# An antibody Fv against a DUF1934 protein

A glycine, lying among valine, isoleucine and leucine side chains on a surface of strands, is the most distinctive residue of this site on a DUF1934 domain-containing protein from Bacillota. The structures and binding effects described here were inferred by computer modelling, and none was measured.

Target: MAEHVQITVRSTSRFGGQEDQLIFRGTGTLEKLPEGWHLRYEAANEADGSAIVSDVKLETATHRAVVINEADSGGYGLLLDPKTPTATRIDGGDGGSLTLNVVTQEVAWQLSRQGHGFITLAYTLLIGTQPLSVLRVELTLTKEENRT

Starting Fv: VH: EVQLQESGPSLVKPSQTLSLTCSVTGDVSDEDAWSWIRKFPGNKLEYMGYIDHEGETRYHPSLKSRISITRDTSKNQYYLQLNSVTTEDTATYYCASYKLDVWGAGTTVTVSS VL: DIVLTQSPATLSVTPGDSVSLSCRASQSIYLLLHWYQQKSHESPRLLIKYTAELMSGIPSRFSGSGSGTDFTLSINSVETEDFGMYFCQQSYRFPLTFGGGTKLEIK

Modelled complex:
């Protein structure tokens, strides 16, 4: 059974020497599944109103995450595994493709079936061996009140 | 470490109810969930649904009016019922873990007059 | 429902050949694509999870790649034990769906 939640997403990213922090607020559903947890949410950037739709699937046995970020111009999926680098491929429109390596520093969560808790995801995206972006994503969940 | 075995009749007449049992043995967790899948002639696989550790079920939308998955946790047995069968329900039926990483051997059911 | 289309339907090869099996999804399923092998008179066996993660005990000649809608299972230097059916399966949206399969057979 899924629980309706309010969510705040604080994303800190460093690209080159520049660090940006983005805050998204929105709602979603949190569900406990046999393999772990599934959060699906829609949230808007506080600064400019741009929206994201995301899935975060947490695997209890392996302590890792699958993250899907949907976007109008396409989206991407990541496997965040603290024990080994993973990779994701982003296809270009004209037949080019880009492979990003993913090195995961942290996957952590504390969640309840009542719809409260937090998720922390920390990882680095690389092209080959060159760091492209370092990210820390912190999600805070609270049970959505007034939902009947 | 976990073994699954399907059992039930191999022949069912049209309009009858197909009833199968999945027996699970080995290192079974109380949080495990179990699925039913069928393979039609011609090698088409269809995910039918699952039952979780709390007894809650989720079914393929096209089967929802005819399917029931139940359990007896004291026996580690999981049951499939499919009502009002037709020849199009002829298939090999498998039970499997929720993650689909452990499968039973399968049982072939023919629906024929 | 998300439709997975596998091609070719049959692939005839000699042991030692290297092959690629294709799976296409009707919509993006990101990395949530898995591969199974089913030999004659056996149940399906999970080979690859999340596009490219090789399961424990699966020979390293198997590999997976792809993203979005286009996915490939590769077998480098096919061995006689590899002949059988191969299915892809998506776990992005319920109901879970399978491809129609590729039969890998000896030439």

Binder residues are marked HC (heavy chain) or LC (light chain) and numbered sequentially along each chain. At the start, the LC covered the strands around that glycine, target G77, while the HC met the loops bearing target P34, E35 and R113. Each step was made on the best design so far and compared with it.

1. HC H53Q + LC Y30K + LC E53Q was predicted to be strongly deleterious. LC Y30 had rested against target I68, G75 and Y76, LC E53 had formed a salt bridge with target R64, and HC H53 had grazed target R113. Losing the ring or the charge could have mattered, but the variant could not be placed reliably. The starting design was kept.

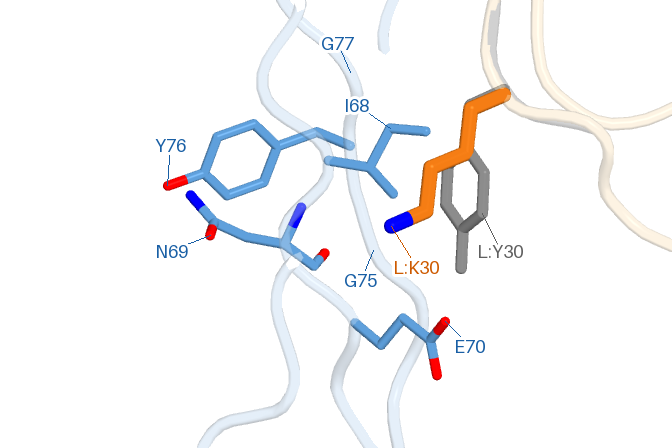
LC Y30K, laid onto the earlier pose near target I68, G75 and Y76, with the old side chain gray, the new one orange and target residues blue. Throughout, dashed lines are the polar contacts of just the one model drawn; a bond that most other predictions lack is treated as absent in the text.

2. HC E31T + HC H53R + HC K99V + LC K49S was predicted to be neutral. The original residues had only brushed target P34, R113, E35 and E59, respectively, and only HC V99 kept its light touch. LC E53 lost its bridge to target R64, perhaps offset by new packing on target P34 and L79. The changes were not adopted.

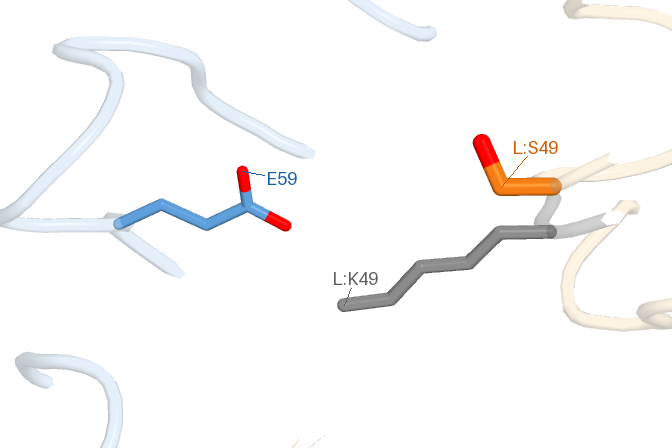
LC K49S beside target E59.

3. With LC L31P + LC T51I + LC S91G + LC F94R, the Fv was expected to be a much weaker binder. LC L31 had packed against target G77 and L79, and the LC S91 backbone had hydrogen-bonded to target K57; the other positions made no stable contact. Proline may have distorted CDR-L1, though no dependable complex emerged to show it. The starting design remained.

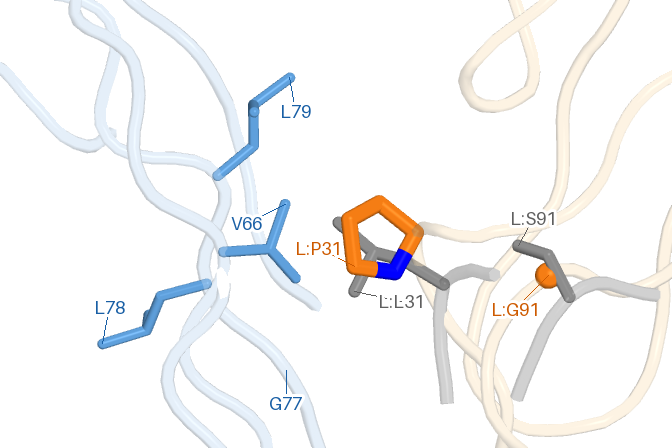
LC L31P + LC S91G, with target V66, G77, L78 and L79.

4. HC Y98D + LC Y30E + LC L31I was predicted to bind far worse and was dropped. HC Y98 had lain against target P34 and E35, where aspartate would offer less surface and could repel the glutamate. The CDR-L1 residues covering target I68 and G77 changed too, and with the binding position uncertain, the causes could not be separated.

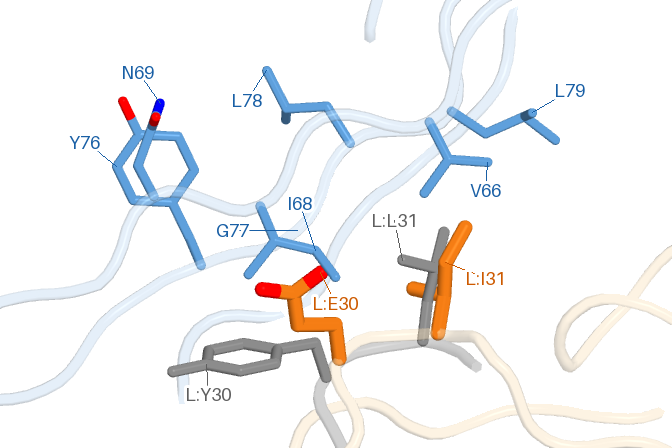
LC Y30E + LC L31I, laid onto the earlier pose near target I68, Y76, G77 and L79.

5. For LC Y30Q + LC S91W, the prediction was strongly deleterious, so the starting design stayed. Glutamine removed the ring beside target I68, and tryptophan added bulk where the backbone met target K57. Either might have disrupted the fit; the model settled on no clear arrangement.

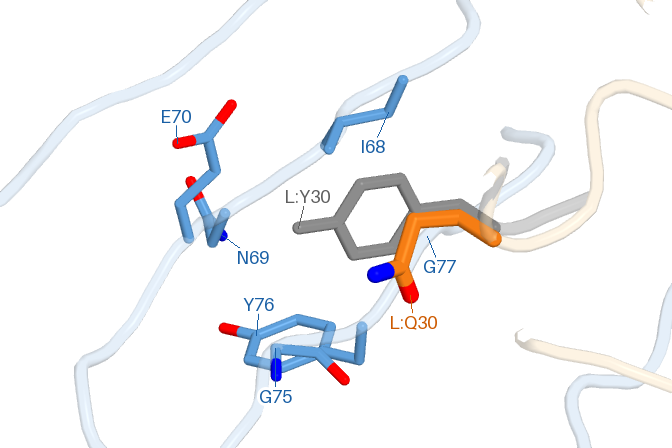
LC Y30Q, laid onto the earlier pose near target I68, E70, G75 and Y76.

6. HC E54D + LC L31F was predicted to be beneficial and became the best design so far. The shorter HC D54 retained the salt bridge to target R113. LC F31 reached target V66 and L78 as well as G77 and L79, and LC Y30 gained a hydrogen bond to target E70. Glycine leaves room for a flat ring to lie against the backbone, a plausible source of the gain, although neither change was tested alone.

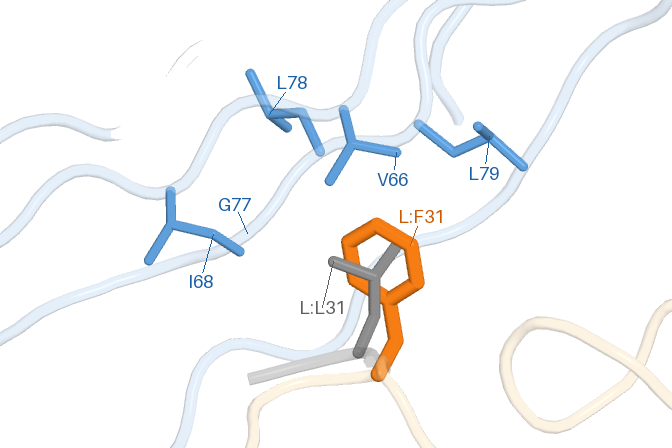
LC L31F over target V66, G77, L78 and L79.

7. HC D54E + LC F31P + LC A52S was predicted to bind worse. HC E54 still paired with target R113, and LC position 52 stayed off the interface. LC P31, however, reached only target V66, and LC Y30 slipped off target I68. Uncovering this nonpolar patch probably outweighed a new salt bridge from HC R58 to target E31. The step 6 design stood.

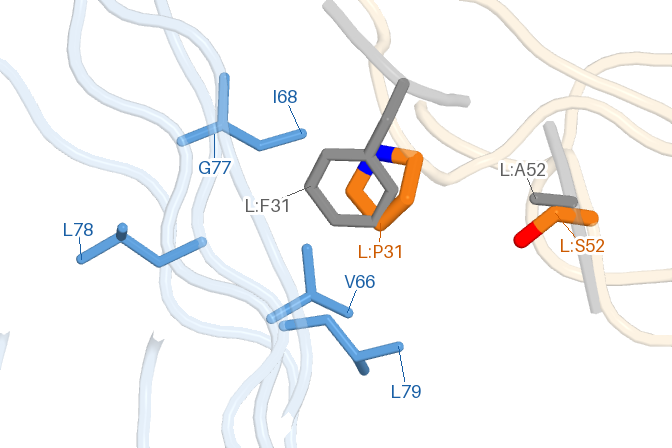
LC F31P + LC A52S, with target V66, G77, L78 and L79.

8. A much weaker binder was expected from HC D54E + HC K99R + LC F31P + LC M55Q, which was set aside. Packing at LC position 31 again shrank to target V66, while the HC 54 bridge to target R113 survived. HC K99 had packed against target E35, but arginine only skimmed it. LC position 55 made no stable contact in either form. The contacts did not clearly explain why the penalty exceeded that of step 7.

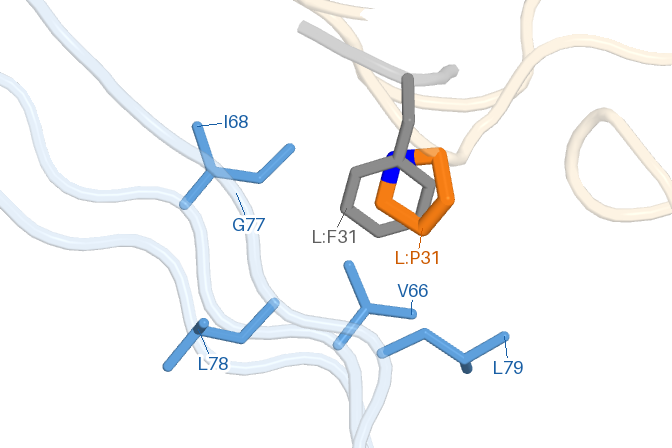
LC F31P near target V66, G77, L78 and L79.

9. HC H53D + HC E56D + HC K99N was predicted to bind better and was carried forward. A hydrogen bond from HC H53 to target R113 became a salt bridge, placing another carboxylate beside HC D54. HC D56 settled against target M1, which the glutamate had hardly reached, while HC N99 loosened contact with target E35. Better charge pairing with the arginine is a reasonable explanation, though the changes came together.

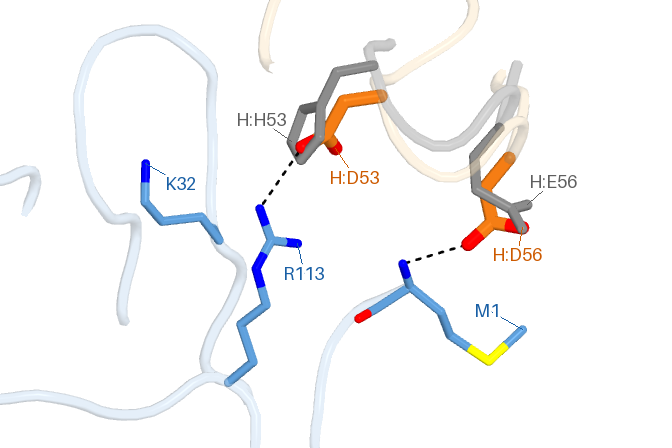
HC H53D + HC E56D, with target M1, K32 and R113.

10. The predicted effect of HC D54E + HC D56E + LC F31P + LC T51I was strongly deleterious. HC E54 held target R113, but HC D53 lost its bridge and HC E56 left target M1. LC P31 kept target V66 and G77 but not L78 or L79, and LC position 51 remained out of contact. Both chains appeared to lose grip, and the step 9 design was retained.

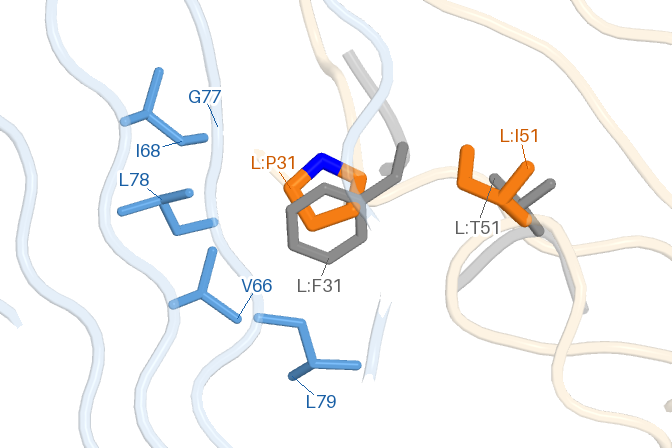
LC F31P + LC T51I, with target V66, G77, L78 and L79.

11. LC I29V + LC L32M + LC S91G + LC Y92L was expected to give a stronger binder and became the best design so far. Packing at LC position 32 moved from target I68 to V66, while LC L92 took up I68, giving up the tyrosine's hydrogen bond to target E70. LC G91 preserved the backbone bond to target K57, which evidently needed no serine side chain. LC position 29 had no stable contact before or after. The nonpolar patch may have been covered more snugly overall.

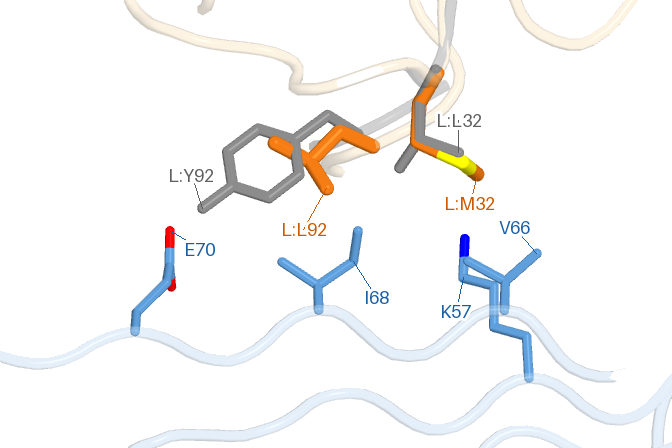
LC L32M + LC Y92L, with target K57, V66, I68 and E70.

12. HC Y98L + LC R93Y was predicted to bind much worse. HC Y98 had spanned target L33, P34 and E35, and leucine held none of them. LC R93, despite lying near the positive target R40, had formed salt bridges with target D55 and E70, which an uncharged tyrosine could not replace. Either loss could have been costly. The step 11 design stayed.

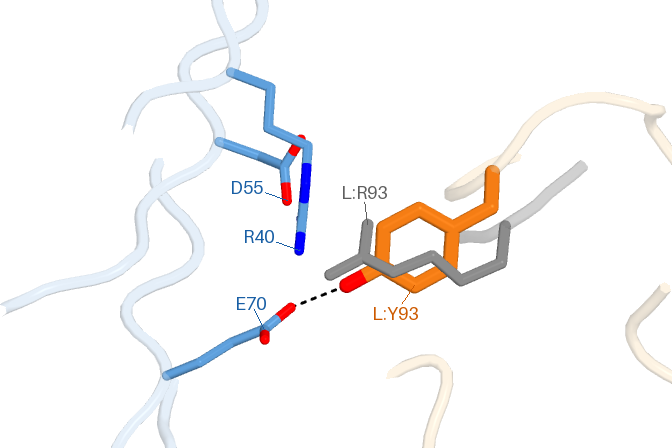
LC R93Y among target R40, D55 and E70.

13. HC D56E + HC N99T + LC F31P + LC L92Y was predicted to be highly deleterious and was discarded. It altered the hydrogen bond and packing at target M1, a faint contact with target E35, the ring over target G77 and the leucine on target I68. No trustworthy complex was obtained, so what replaced these contacts was unknown.

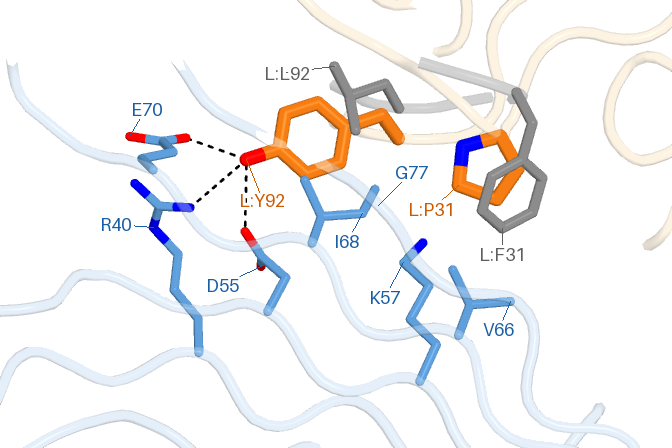
LC F31P + LC L92Y, with target V66, I68, E70 and G77.

14. With HC D30S + HC D54E + LC F31P + LC M32L, a weaker binder was expected. HC position 30 stayed clear of the target, and HC E54 kept target R113. LC L32 touched target K57 as well as V66, but this apparently did not compensate for LC P31 leaving target G77, L78 and L79. HC E31 also lost a salt bridge to target K32. The changes were not kept.

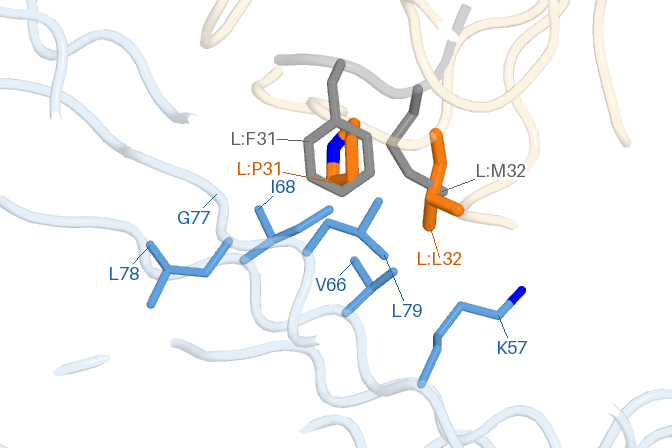
LC F31P + LC M32L, with target K57, V66, G77 and L79.

15. HC E31R + HC D53Y + HC D56L + LC Y30W was predicted to bind far worse and was rejected. It removed the acidic partners of target K32, R113 and M1, and put a positive charge where the lysine had been paired. Tryptophan also lacked the hydroxyl with which LC Y30 could bond to target E70. These remained possible causes only, since the variant's placement was uncertain.

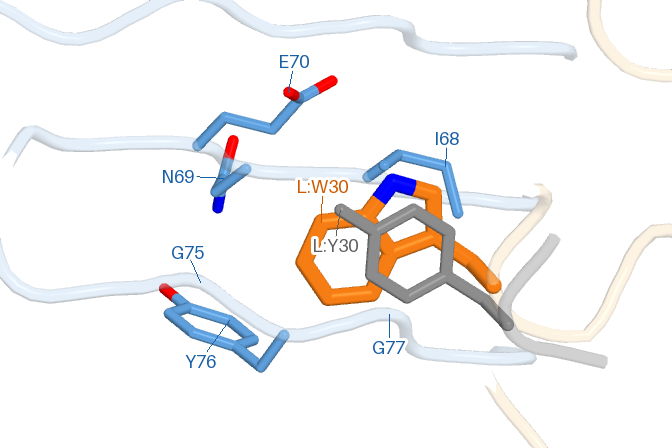
LC Y30W near target I68, E70, G75, Y76 and G77.

The best design overall came from step 11 and was predicted, with a confidently modelled interface, to bind far better than the start. It carried HC H53D + E54D + E56D + K99N and LC I29V + L31F + L32M + S91G + Y92L.

Final Fv: VH: EVQLQESGPSLVKPSQTLSLTCSVTGDVSDEDAWSWIRKFPGNKLEYMGYIDDDGDTRYHPSLKSRISITRDTSKNQYYLQLNSVTTEDTATYYCASYNLDVWGAGTTVTVSS VL: DIVLTQSPATLSVTPGDSVSLSCRASQSVYFMLHWYQQKSHESPRLLIKYTAELMSGIPSRFSGSGSGTDFTLSINSVETEDFGMYFCQQGLRFPLTFGGGTKLEIK

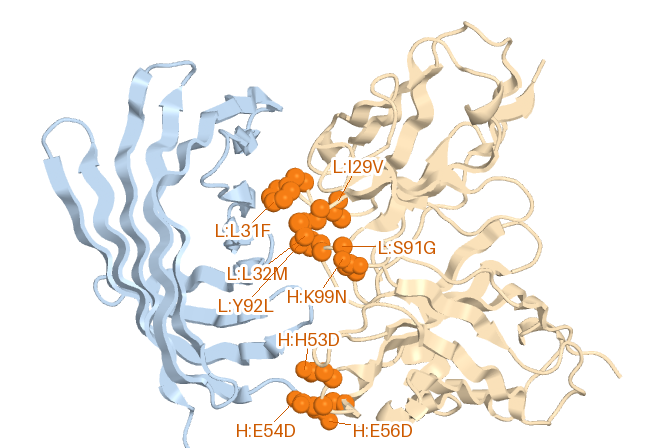
The final complex, with the target pale blue, the binder pale orange and side chains that differ from the start as orange spheres.

## What the target wants

The predictions favored broad nonpolar cover of target V66, I68 and G75 through L79, supplied by aromatic LC Y30, F31 and Y50 and flexible LC M32 and L92. Around this patch, they favored LC E53 against target R64, LC R93 against target D55 and E70, and hydrogen bonds from LC Y50 to target E59 and the LC 91 backbone to target K57.

On the HC, they favored Y98 against target L33 through E35, aspartates at 53 and 54 for target R113, D56 at target M1, and E31 for target K32.

They disfavored proline at LC 31 and replacement of LC Y30 or HC Y98: every variant containing such a change was predicted to bind worse. Because changes always came in groups, these preferences are inferences from recurring patterns and modelled contacts.